A minibinder against a tautomerase family protein

The starting design was a 91-residue minibinder that lay against its target, a tautomerase family protein from Isoptericola, with a strand and a helix.

Target sequence, possibly one domain of the protein: MPFIEVKIFEERLTPETEAALLTELSGAVGRTLGPDAEASTWVVLHGTPAQRWAVAGEVQGRADRDDVGAPA

Starting design: MEVNMTLVDDDGDPVYVRVIIRRRGNTTVVDIDMSYIDDDGGKVIIAVRITLIEPSPSMLPSPRTLLRLVRAVVLAIVRVDRQAVRARAAQ

Co-folded model of the target and the binder:
């Protein structure tokens, strides 16, 4: 019943971070909406490379931390 | 309904949150735009959508309960993400 979608820069996801997010977000539902809601919760993580993420037309990623590409 | 809030994470640092709650029939959609500064000084931006569907509209959680849920979700994300950054920095 609760469906949680998280969009986060792909660069921030690791196997450990993914596992922890999936567990902890279901737990957050349990603490606020109760165990029945937690038992029916879906959590989906969407990792998006930061260079494919724009806010108000400004690309959020610099794929080159050492090779600066200035955002507009 | 739109709510802007500043939460305080486990480290005492601010987490900026914008919440938009929309209801249509038996469905509530909560959109969360969250941002904060990680331990490396980088800006973190995360978007969350929570969709709640109930058998009837009267069973949908109250706005107060939804904001409690938002707080719990946002702070859980920040805790996990900070731990990952710290683990990476320790390598």
């Amino acid at each position: 019943m609760p469906f949680i979608e998280v969009k986060i820069f792909e660069e921030r996801l690791t196997p450990e971070t993914e596992a922890a997010l999936l567990t902890e977000l279901s737990g957050a539902v349990g603490r606020t909406l109760g165990p029945d809601a937690e038992a029916s919760t879906w959590v989906v993580l969407h990792g998006t490379p930061a260079q494919r993420w724009a806010v108000a037309g400004e690309v959020q990623g610099r794929a080159d931390r050492d090779d600066v590409g200035a955002p507009a | 309904m739109e709510v802007n809030m500043t939460l305080v994470d486990d480290d005492g640092d601010p987490v900026y949150v914008r919440v938009i709650i929309r209801r249509r029939g038996n469905t509530t959609v909560v959109d969360i735009d969250m941002s904060y500064i990680d331990d490396d000084g980088g800006k973190v931006i995360i978007a969350v959508r929570i969709t709640l569907i109930e058998p009837s509209p009267s069973m949908l959680p109250s706005p107060r309960t939804l904001l409690r849920l938002v707080r719990a979700v946002v702070l859980a994300i920040v805790r996990v993400d900070r731990q990952a950054v710290r683990a990476r920095a320790a390598q």

The binder's fourth strand paired with the target's first, with backbone hydrogen bonds running from binder A47, R49 and T51 to target K7, E5 and F3. The binder's helix covered the target's helical face from T17 to T32, while binder D38 and D81 formed salt bridges with target R12.

Every structure here, and every gain, loss or tie, was computed rather than measured. At each step, a script made substitutions in the binder that was best so far, the incumbent.

Step 1 combined L52Q and R68D. L52 had rested against target P2, and R68 against target T32. The binder's predicted hold was essentially unchanged. Q52 kept its contact while D68 only grazed the threonine, suggesting that neither original side chain was essential. The starting design stayed.

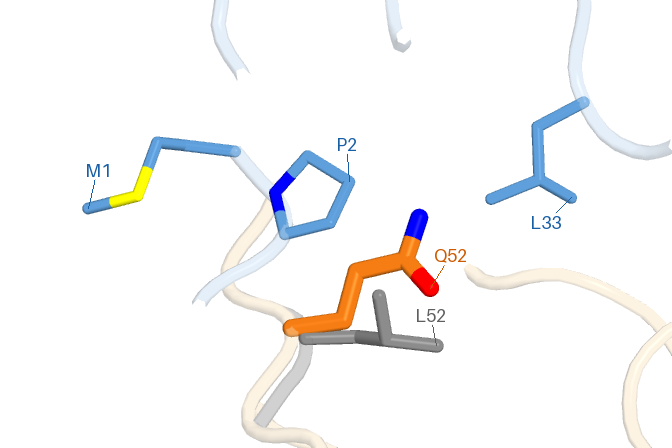
L52Q beside target M1, P2 and L33, with the old side chain gray, the new one orange and target residues blue. Each close-up shows one of several predicted models, with close polar atoms joined by dashes; the text counts only contacts that most of the models share.

Step 2 made I45M, I46R, A47G and R49K along the pairing strand. I45 and A47 had touched target W53, I46 had met target I8, and R49 had bonded to the target's backbone. We would expect this variant to bind more weakly than the incumbent. The backbone bonds survived, but M45 shifted to target V55 and Q60, and both substituted neighbours of W53 let it go. R46 brought a positive charge near target R12, and that repulsion may explain the loss of binder D81's salt bridge.

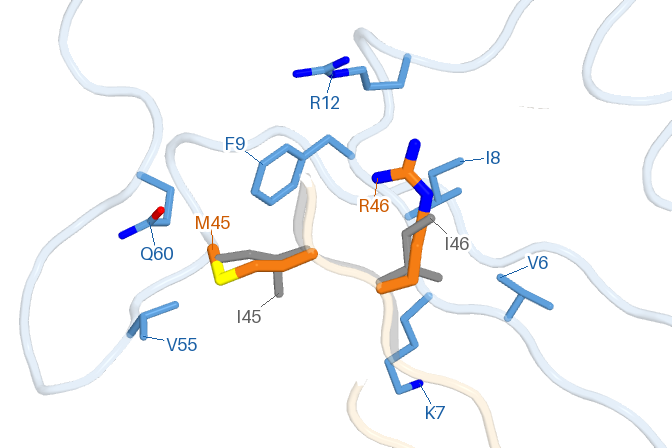
I45M and I46R near target I8, R12, V55 and Q60.

Step 3 tried R49V, L52M, E54I and A84L. R49 and L52 had met target E5 and P2, while E54 and A84 had only brushed target M1 and T17. In short, binding was likely worse. The strand pairing held, I54 found no steady partner, and L84 settled against target T17. These small changes did not explain the decline.

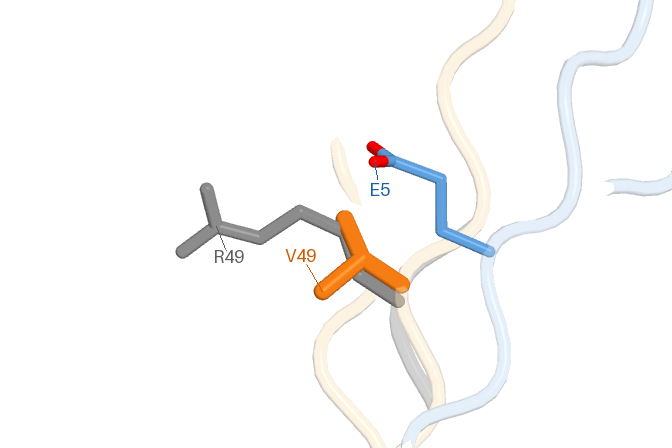
R49V opposite target E5.

Step 4 brought V48R, I53R, L69V and V80G. On the target, V48 had touched V6, I53 had grazed M1, L69 had covered V29 and T32, and V80 had nestled among T17, A20, L21 and E24. The predicted hold loosened greatly. No reliable bound arrangement emerged, so new contacts could not be read. Adding charge to a nonpolar strand surface while trimming the helix's side chains could plausibly have undermined both halves of the interface.

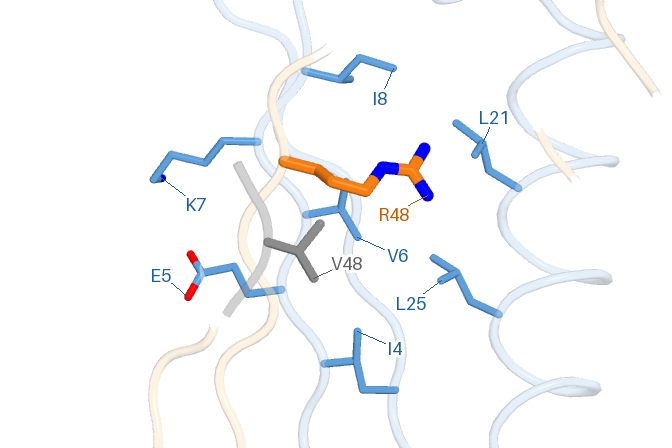
V48R with target I4, V6, I8, L21 and L25.

Step 5 paired I50L with V73Q, at residues that had touched target I4 and L25 respectively. Expected binding was on par with the incumbent's. L50 kept its partner, and Q73 both lay against target L25 and hydrogen-bonded to its backbone. Binder L69 gained target L33 as binder A72 lost target A28, so the changes may have balanced out.

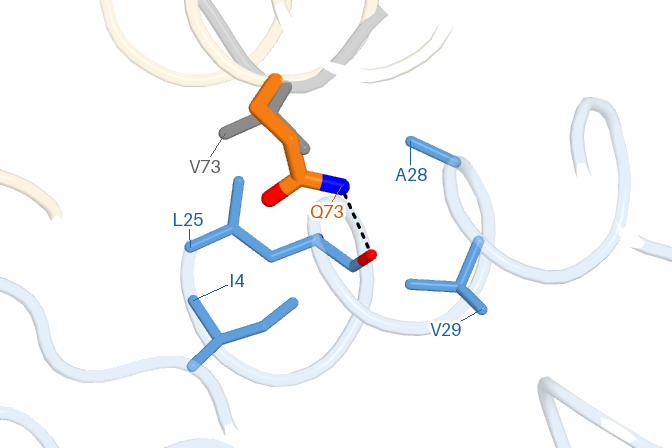
V73Q near target L25, A28 and V29.

Step 6 made D38E, A47N, V80P and A84Q. D38 had paired with target R12, A47 had met target K7 and W53, V80 had filled its helical niche, and A84 had skimmed target T17. The short version was a predicted drop in binding. E38 kept the salt bridge and Q84 reached target T14, but N47 lost target W53 and P80 retained only target A20. Proline lacks the amide hydrogen that a helix normally uses, making it a reasonable suspect.

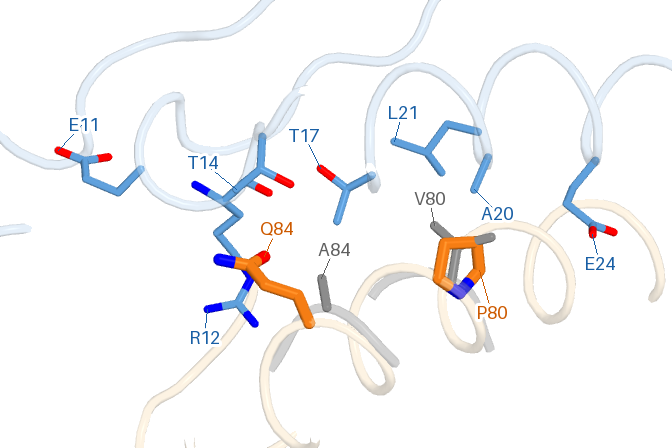
V80P and A84Q facing target T14, T17, A20, L21 and E24.

Step 7 combined A47P and D81E. A47 had bonded to target K7 and touched target W53, and D81 had paired with target R12. The modelled hold stayed about the same. E81 preserved the charge pair, and P47 kept the alanine's contacts while also leaning on the lysine. Proline can still accept a hydrogen bond through its carbonyl, which may be why the pairing survived.

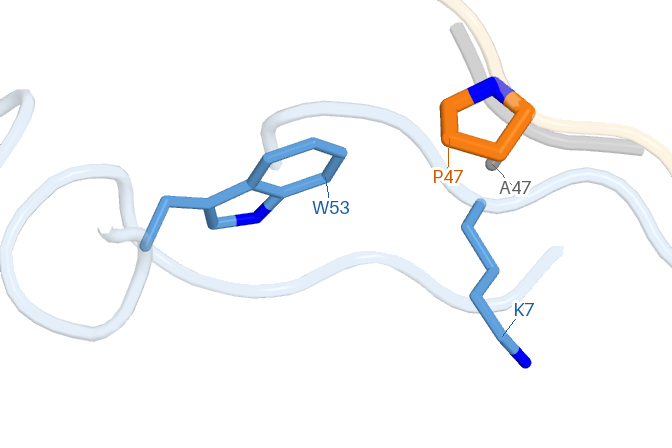
A47P beside target K7 and W53.

Step 8 tried Y36N and R79P. Y36 had grazed target R12, and R79 had formed a salt bridge with target E24. We would expect weaker binding than the incumbent's. Neither new residue made steady contact, and binder V80 also lost target E24, although binder R88 gained a hydrogen bond to the backbone of target E11. The proline may have distorted the helix as well as removing a charge.

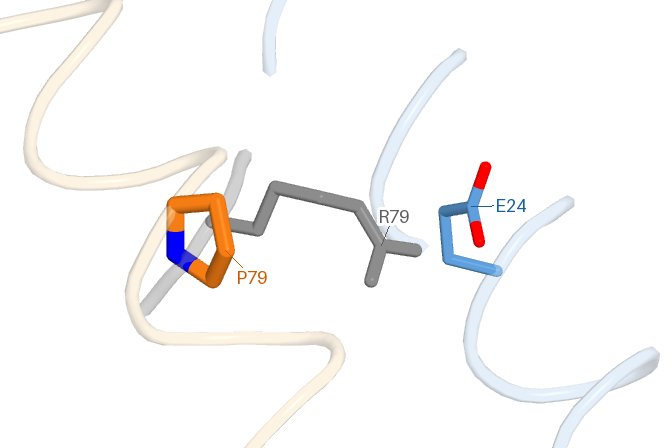
R79P near target E24.

Step 9 made V29T, V48I, I53T and M59A. Binder V29 and M59 had no steady target contact, V48 had touched target V6, and I53 had brushed target M1. In brief, binding was likely unchanged. I48 kept its partner, as might be expected of a similar branched side chain, and T53 gained a backbone hydrogen bond with target M1. T29 and A59 stayed out of contact, and the starting design remained the incumbent.

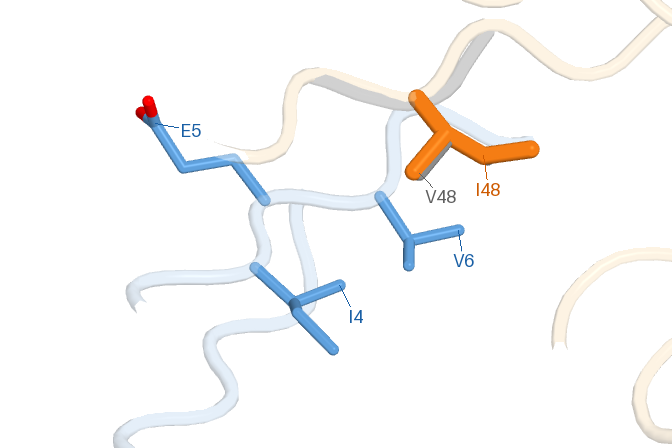
V48I opposite target I4, E5 and V6.

Step 10 paired G42K, at a position without steady target contact, with I53T, where isoleucine had just reached target M1. The predicted hold tightened, and both substitutions were carried forward in a new incumbent. T53 again bonded to the backbone of target M1, extending the strand pairing, while K42 found no partner. The same bond had brought no net gain in step 9, so threonine could not take sole credit. Replacing a flexible glycine may have helped by steadying the binder's strand.

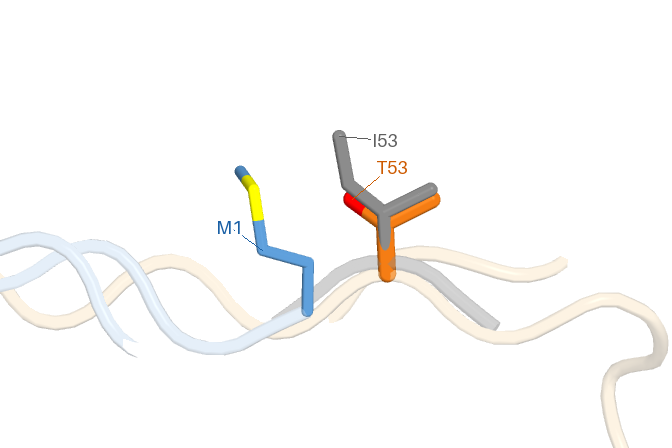
I53T beside target M1.

Step 11 combined I50R and I77V. I50 had lain against target I4, and I77 against target L21 and L25. Expected binding fell far below the incumbent's. Both new residues kept those partners and binder A76 gained target E24, but the bond from binder T53 to target M1 disappeared, as did binder P61's contact with target L33. A long, charged arginine probably fitted poorly on this nonpolar surface, though the smaller valine may have contributed.

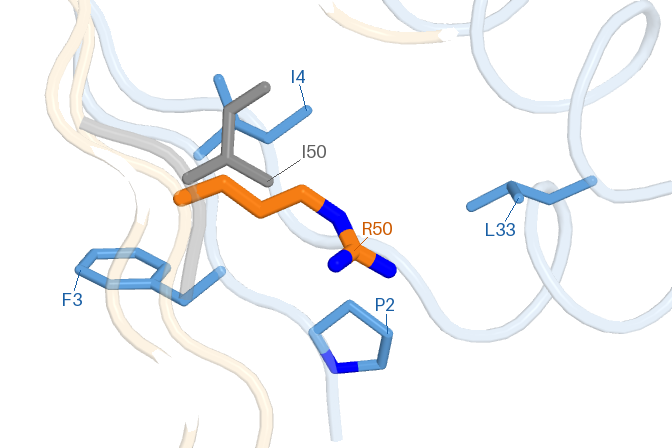
I50R among target P2, F3, I4 and L33.

Step 12 tried I50L and L52F, whose original residues had touched target I4 and P2 respectively. The short version was little predicted change. L50 kept its contact, and F52 spanned target P2 and L33, while binder A72 lost target A28. There appeared to be room for an aromatic ring, but no net reward.

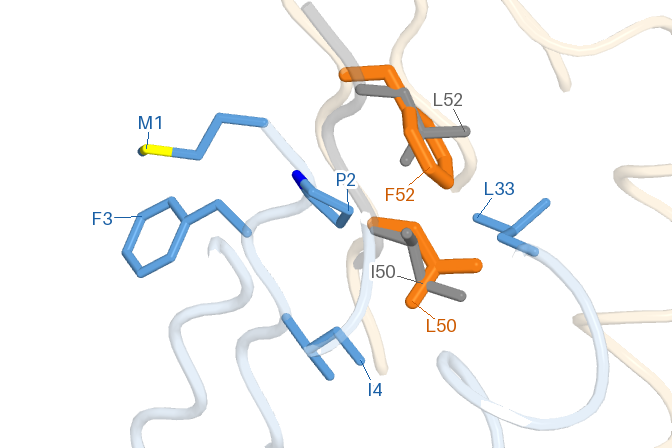
L52F and I50L near target P2, I4 and L33.

Step 13 made V8K, I45Y, I46T and D81L. V8 had no steady partner. In the incumbent, I45 had touched target F9, W53 and Q60, I46 had met target I8, and D81 had paired with target R12. The modelled hold strengthened, and all four substitutions passed into the new incumbent. Y45 added target V55 to the isoleucine's contacts, and L81 joined T46 against target I8. Binder V44 lost target R12, binder D40 formed a salt bridge with it, and K8 remained out of contact. Broader nonpolar coverage, with the arginine still paired, was a plausible explanation, though no substitution was isolated.

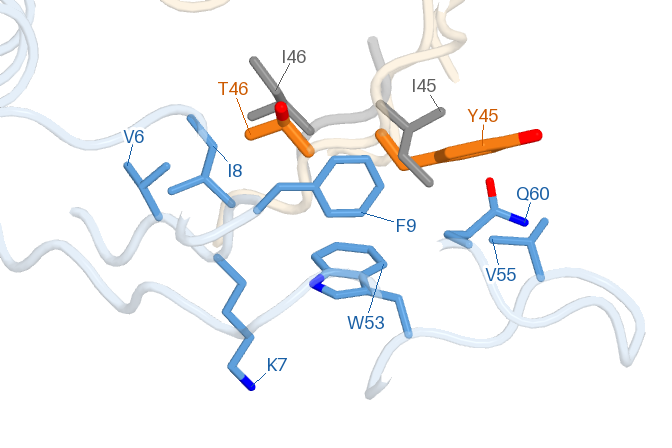
I45Y and I46T with target I8, F9, W53, V55 and Q60.

Step 14 brought Y45E, A47R, I50V and R88Q. Y45 had covered target F9, W53, V55 and Q60, A47 and I50 had met target K7 and I4, and R88 had no steady partner. We would expect this variant to bind less well than the incumbent. R47 and V50 kept their contacts, but E45 retained only target V55, and binder D40 lost its salt bridge. Glutamate was probably a poor replacement for a broad ring on this partly aromatic patch.

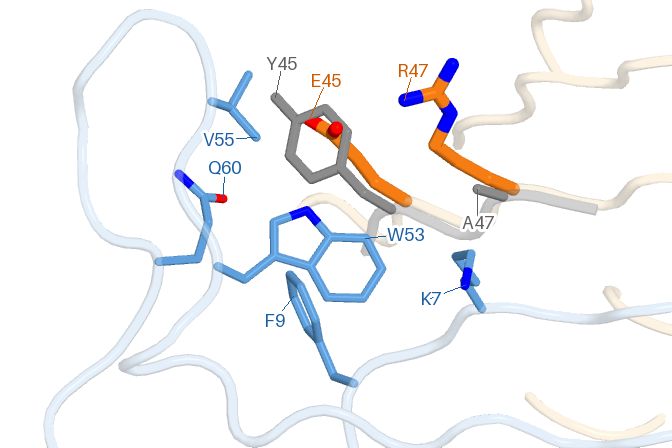
Y45E and A47R near target K7, F9, W53, V55 and Q60.

Step 15 paired P63L and T65L early in the binder's helix. P63 had made no steady contact, and T65 had skimmed target T32 and L33. In short, binding was likely no different. L63 stayed clear of the target, and L65 settled against target L33 while binder R68 lost target T32, perhaps an even exchange.

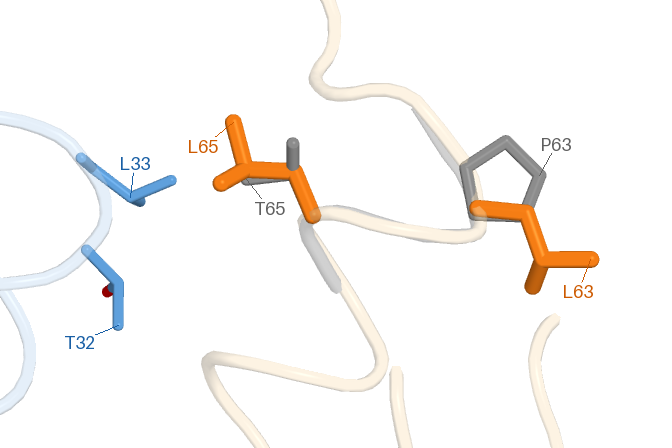
T65L and P63L near target T32 and L33.

Step 16 combined V80A and R88L. V80 had sat among target T17, A20, L21 and E24, whereas R88 had no steady contact. The predicted hold loosened sharply. A80 reached only target A20 and L21, and L88 had no partner. Binder A76 gained target E24, and binder A84 gained target E16 and T17, evidently without compensating. Alanine probably underfilled the niche, consistent with the declines accompanying glycine and proline there, though position 80 never changed alone.

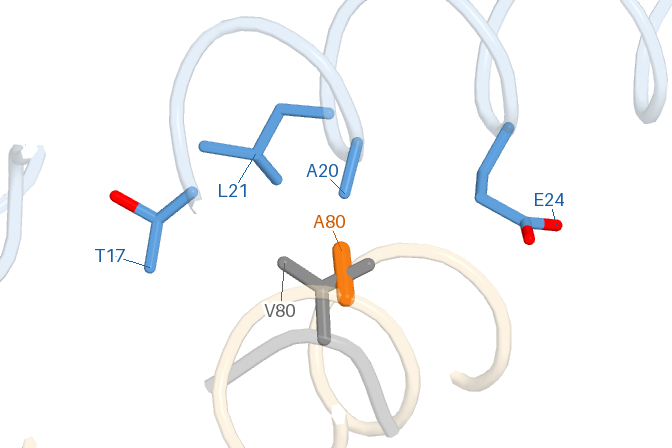
V80A facing target T17, A20, L21 and E24.

Step 17 made A47S, L52W, L69K and R79N. A47 had bonded to target K7, L52 had touched target P2, and L69 had covered target V29 and T32. R79 no longer had a steady partner. Expected binding was far weaker than the incumbent's. S47 kept its bond and W52 added target L33, but K69 slid from target V29 toward L33. Binder P61, R68 and A72 all lost their contacts, suggesting that the lysine's charge, the tryptophan's bulk or both had unsettled this region.

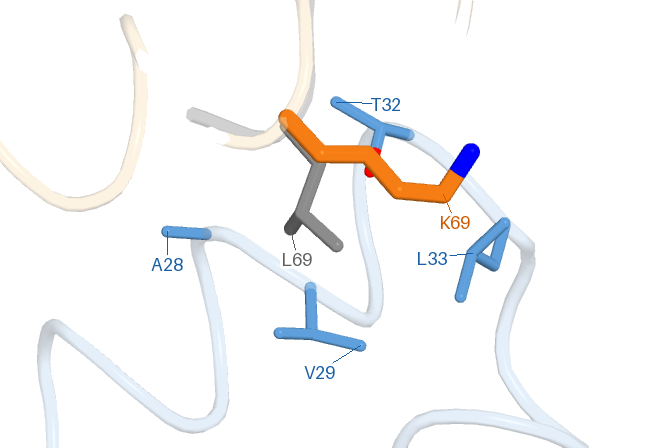
L69K with target A28, V29, T32 and L33.

Step 18 tried V48N and L69M. V48 had rested against target V6, and L69 against target V29 and T32. The short version was a predicted tie. N48 only grazed the target's strand, and M69 moved to target L33. Binder V44 regained target R12, while binder D40, Y45 and V73 lost target R12, W53 and L25 respectively. The contacts did not explain why so little was lost overall, though methionine preserved leucine's nonpolar character.

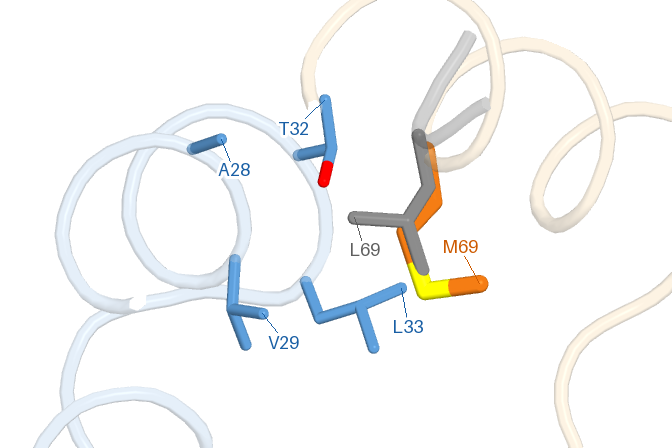
L69M near target A28, V29, T32 and L33.

Step 19 paired L69H with A84V. L69 had covered target V29 and T32, and A84 had lightly touched target T17. The modelled hold weakened greatly. H69 kept leucine's partners, added target L33 and hydrogen-bonded to target T32, while V84 pressed against target T17. However, binder R68 and A72 lost target T32 and A28. A rigid, polar ring may have displaced these neighbours, although every variant that enlarged A84 had also fared worse.

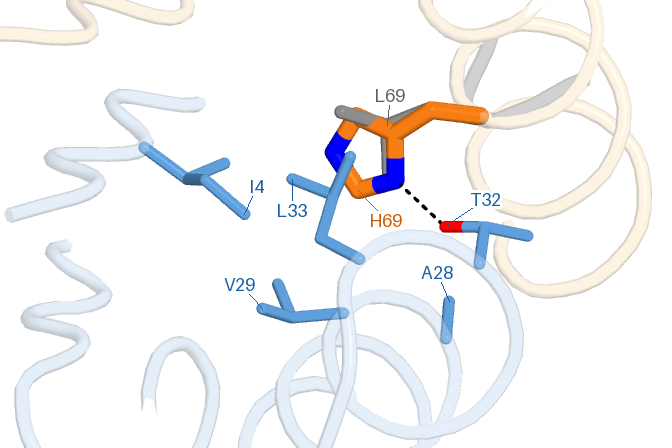
L69H among target I4, A28, V29, T32 and L33.

The best design overall came from step 13 and carried V8K, G42K, I45Y, I46T, I53T and D81L. Its interface was confidently modelled, and it was predicted to bind better than the start.

Final design: MEVNMTLKDDDGDPVYVRVIIRRRGNTTVVDIDMSYIDDDGKKVYTAVRITLTEPSPSMLPSPRTLLRLVRAVVLAIVRVLRQAVRARAAQ

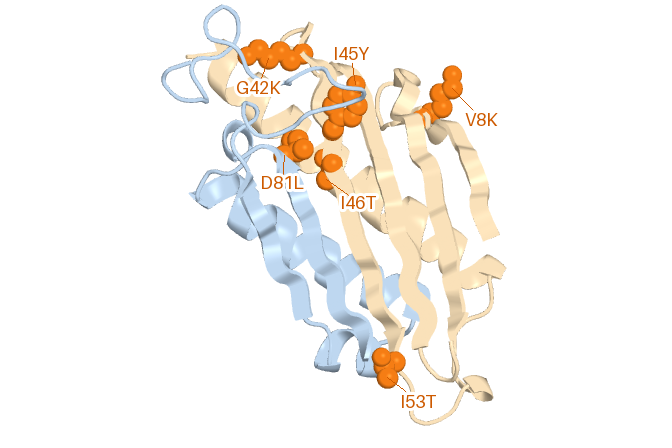
The whole final complex, with the target pale blue, the binder pale orange and side chains differing from the start shown as orange spheres.

Taken together, the predictions favored a binder strand paired with the target from M1 to K7 and a helix seated on the target's neighbouring helical face. On the strand, they favored tyrosine at binder 45 over target F9, W53, V55 and Q60, isoleucine or leucine at 50 against target I4, and threonine at 53. Binder 48 tolerated isoleucine and even asparagine, and 52 accepted glutamine or phenylalanine. On the helix, they favored leucine or methionine at 69, isoleucine at 77 and valine at 80. Leucine at 81 suited target I8, with the binder's aspartates at 38 and 40 pairing with target R12.

The predictions argued against arginine at binder 46, 48 or 50, glutamate at 45, valine, lysine or histidine at 69, proline at 79 or 80, shrinking 80 and enlarging 84. Because substitutions always came in groups, each of these preferences remained an inference.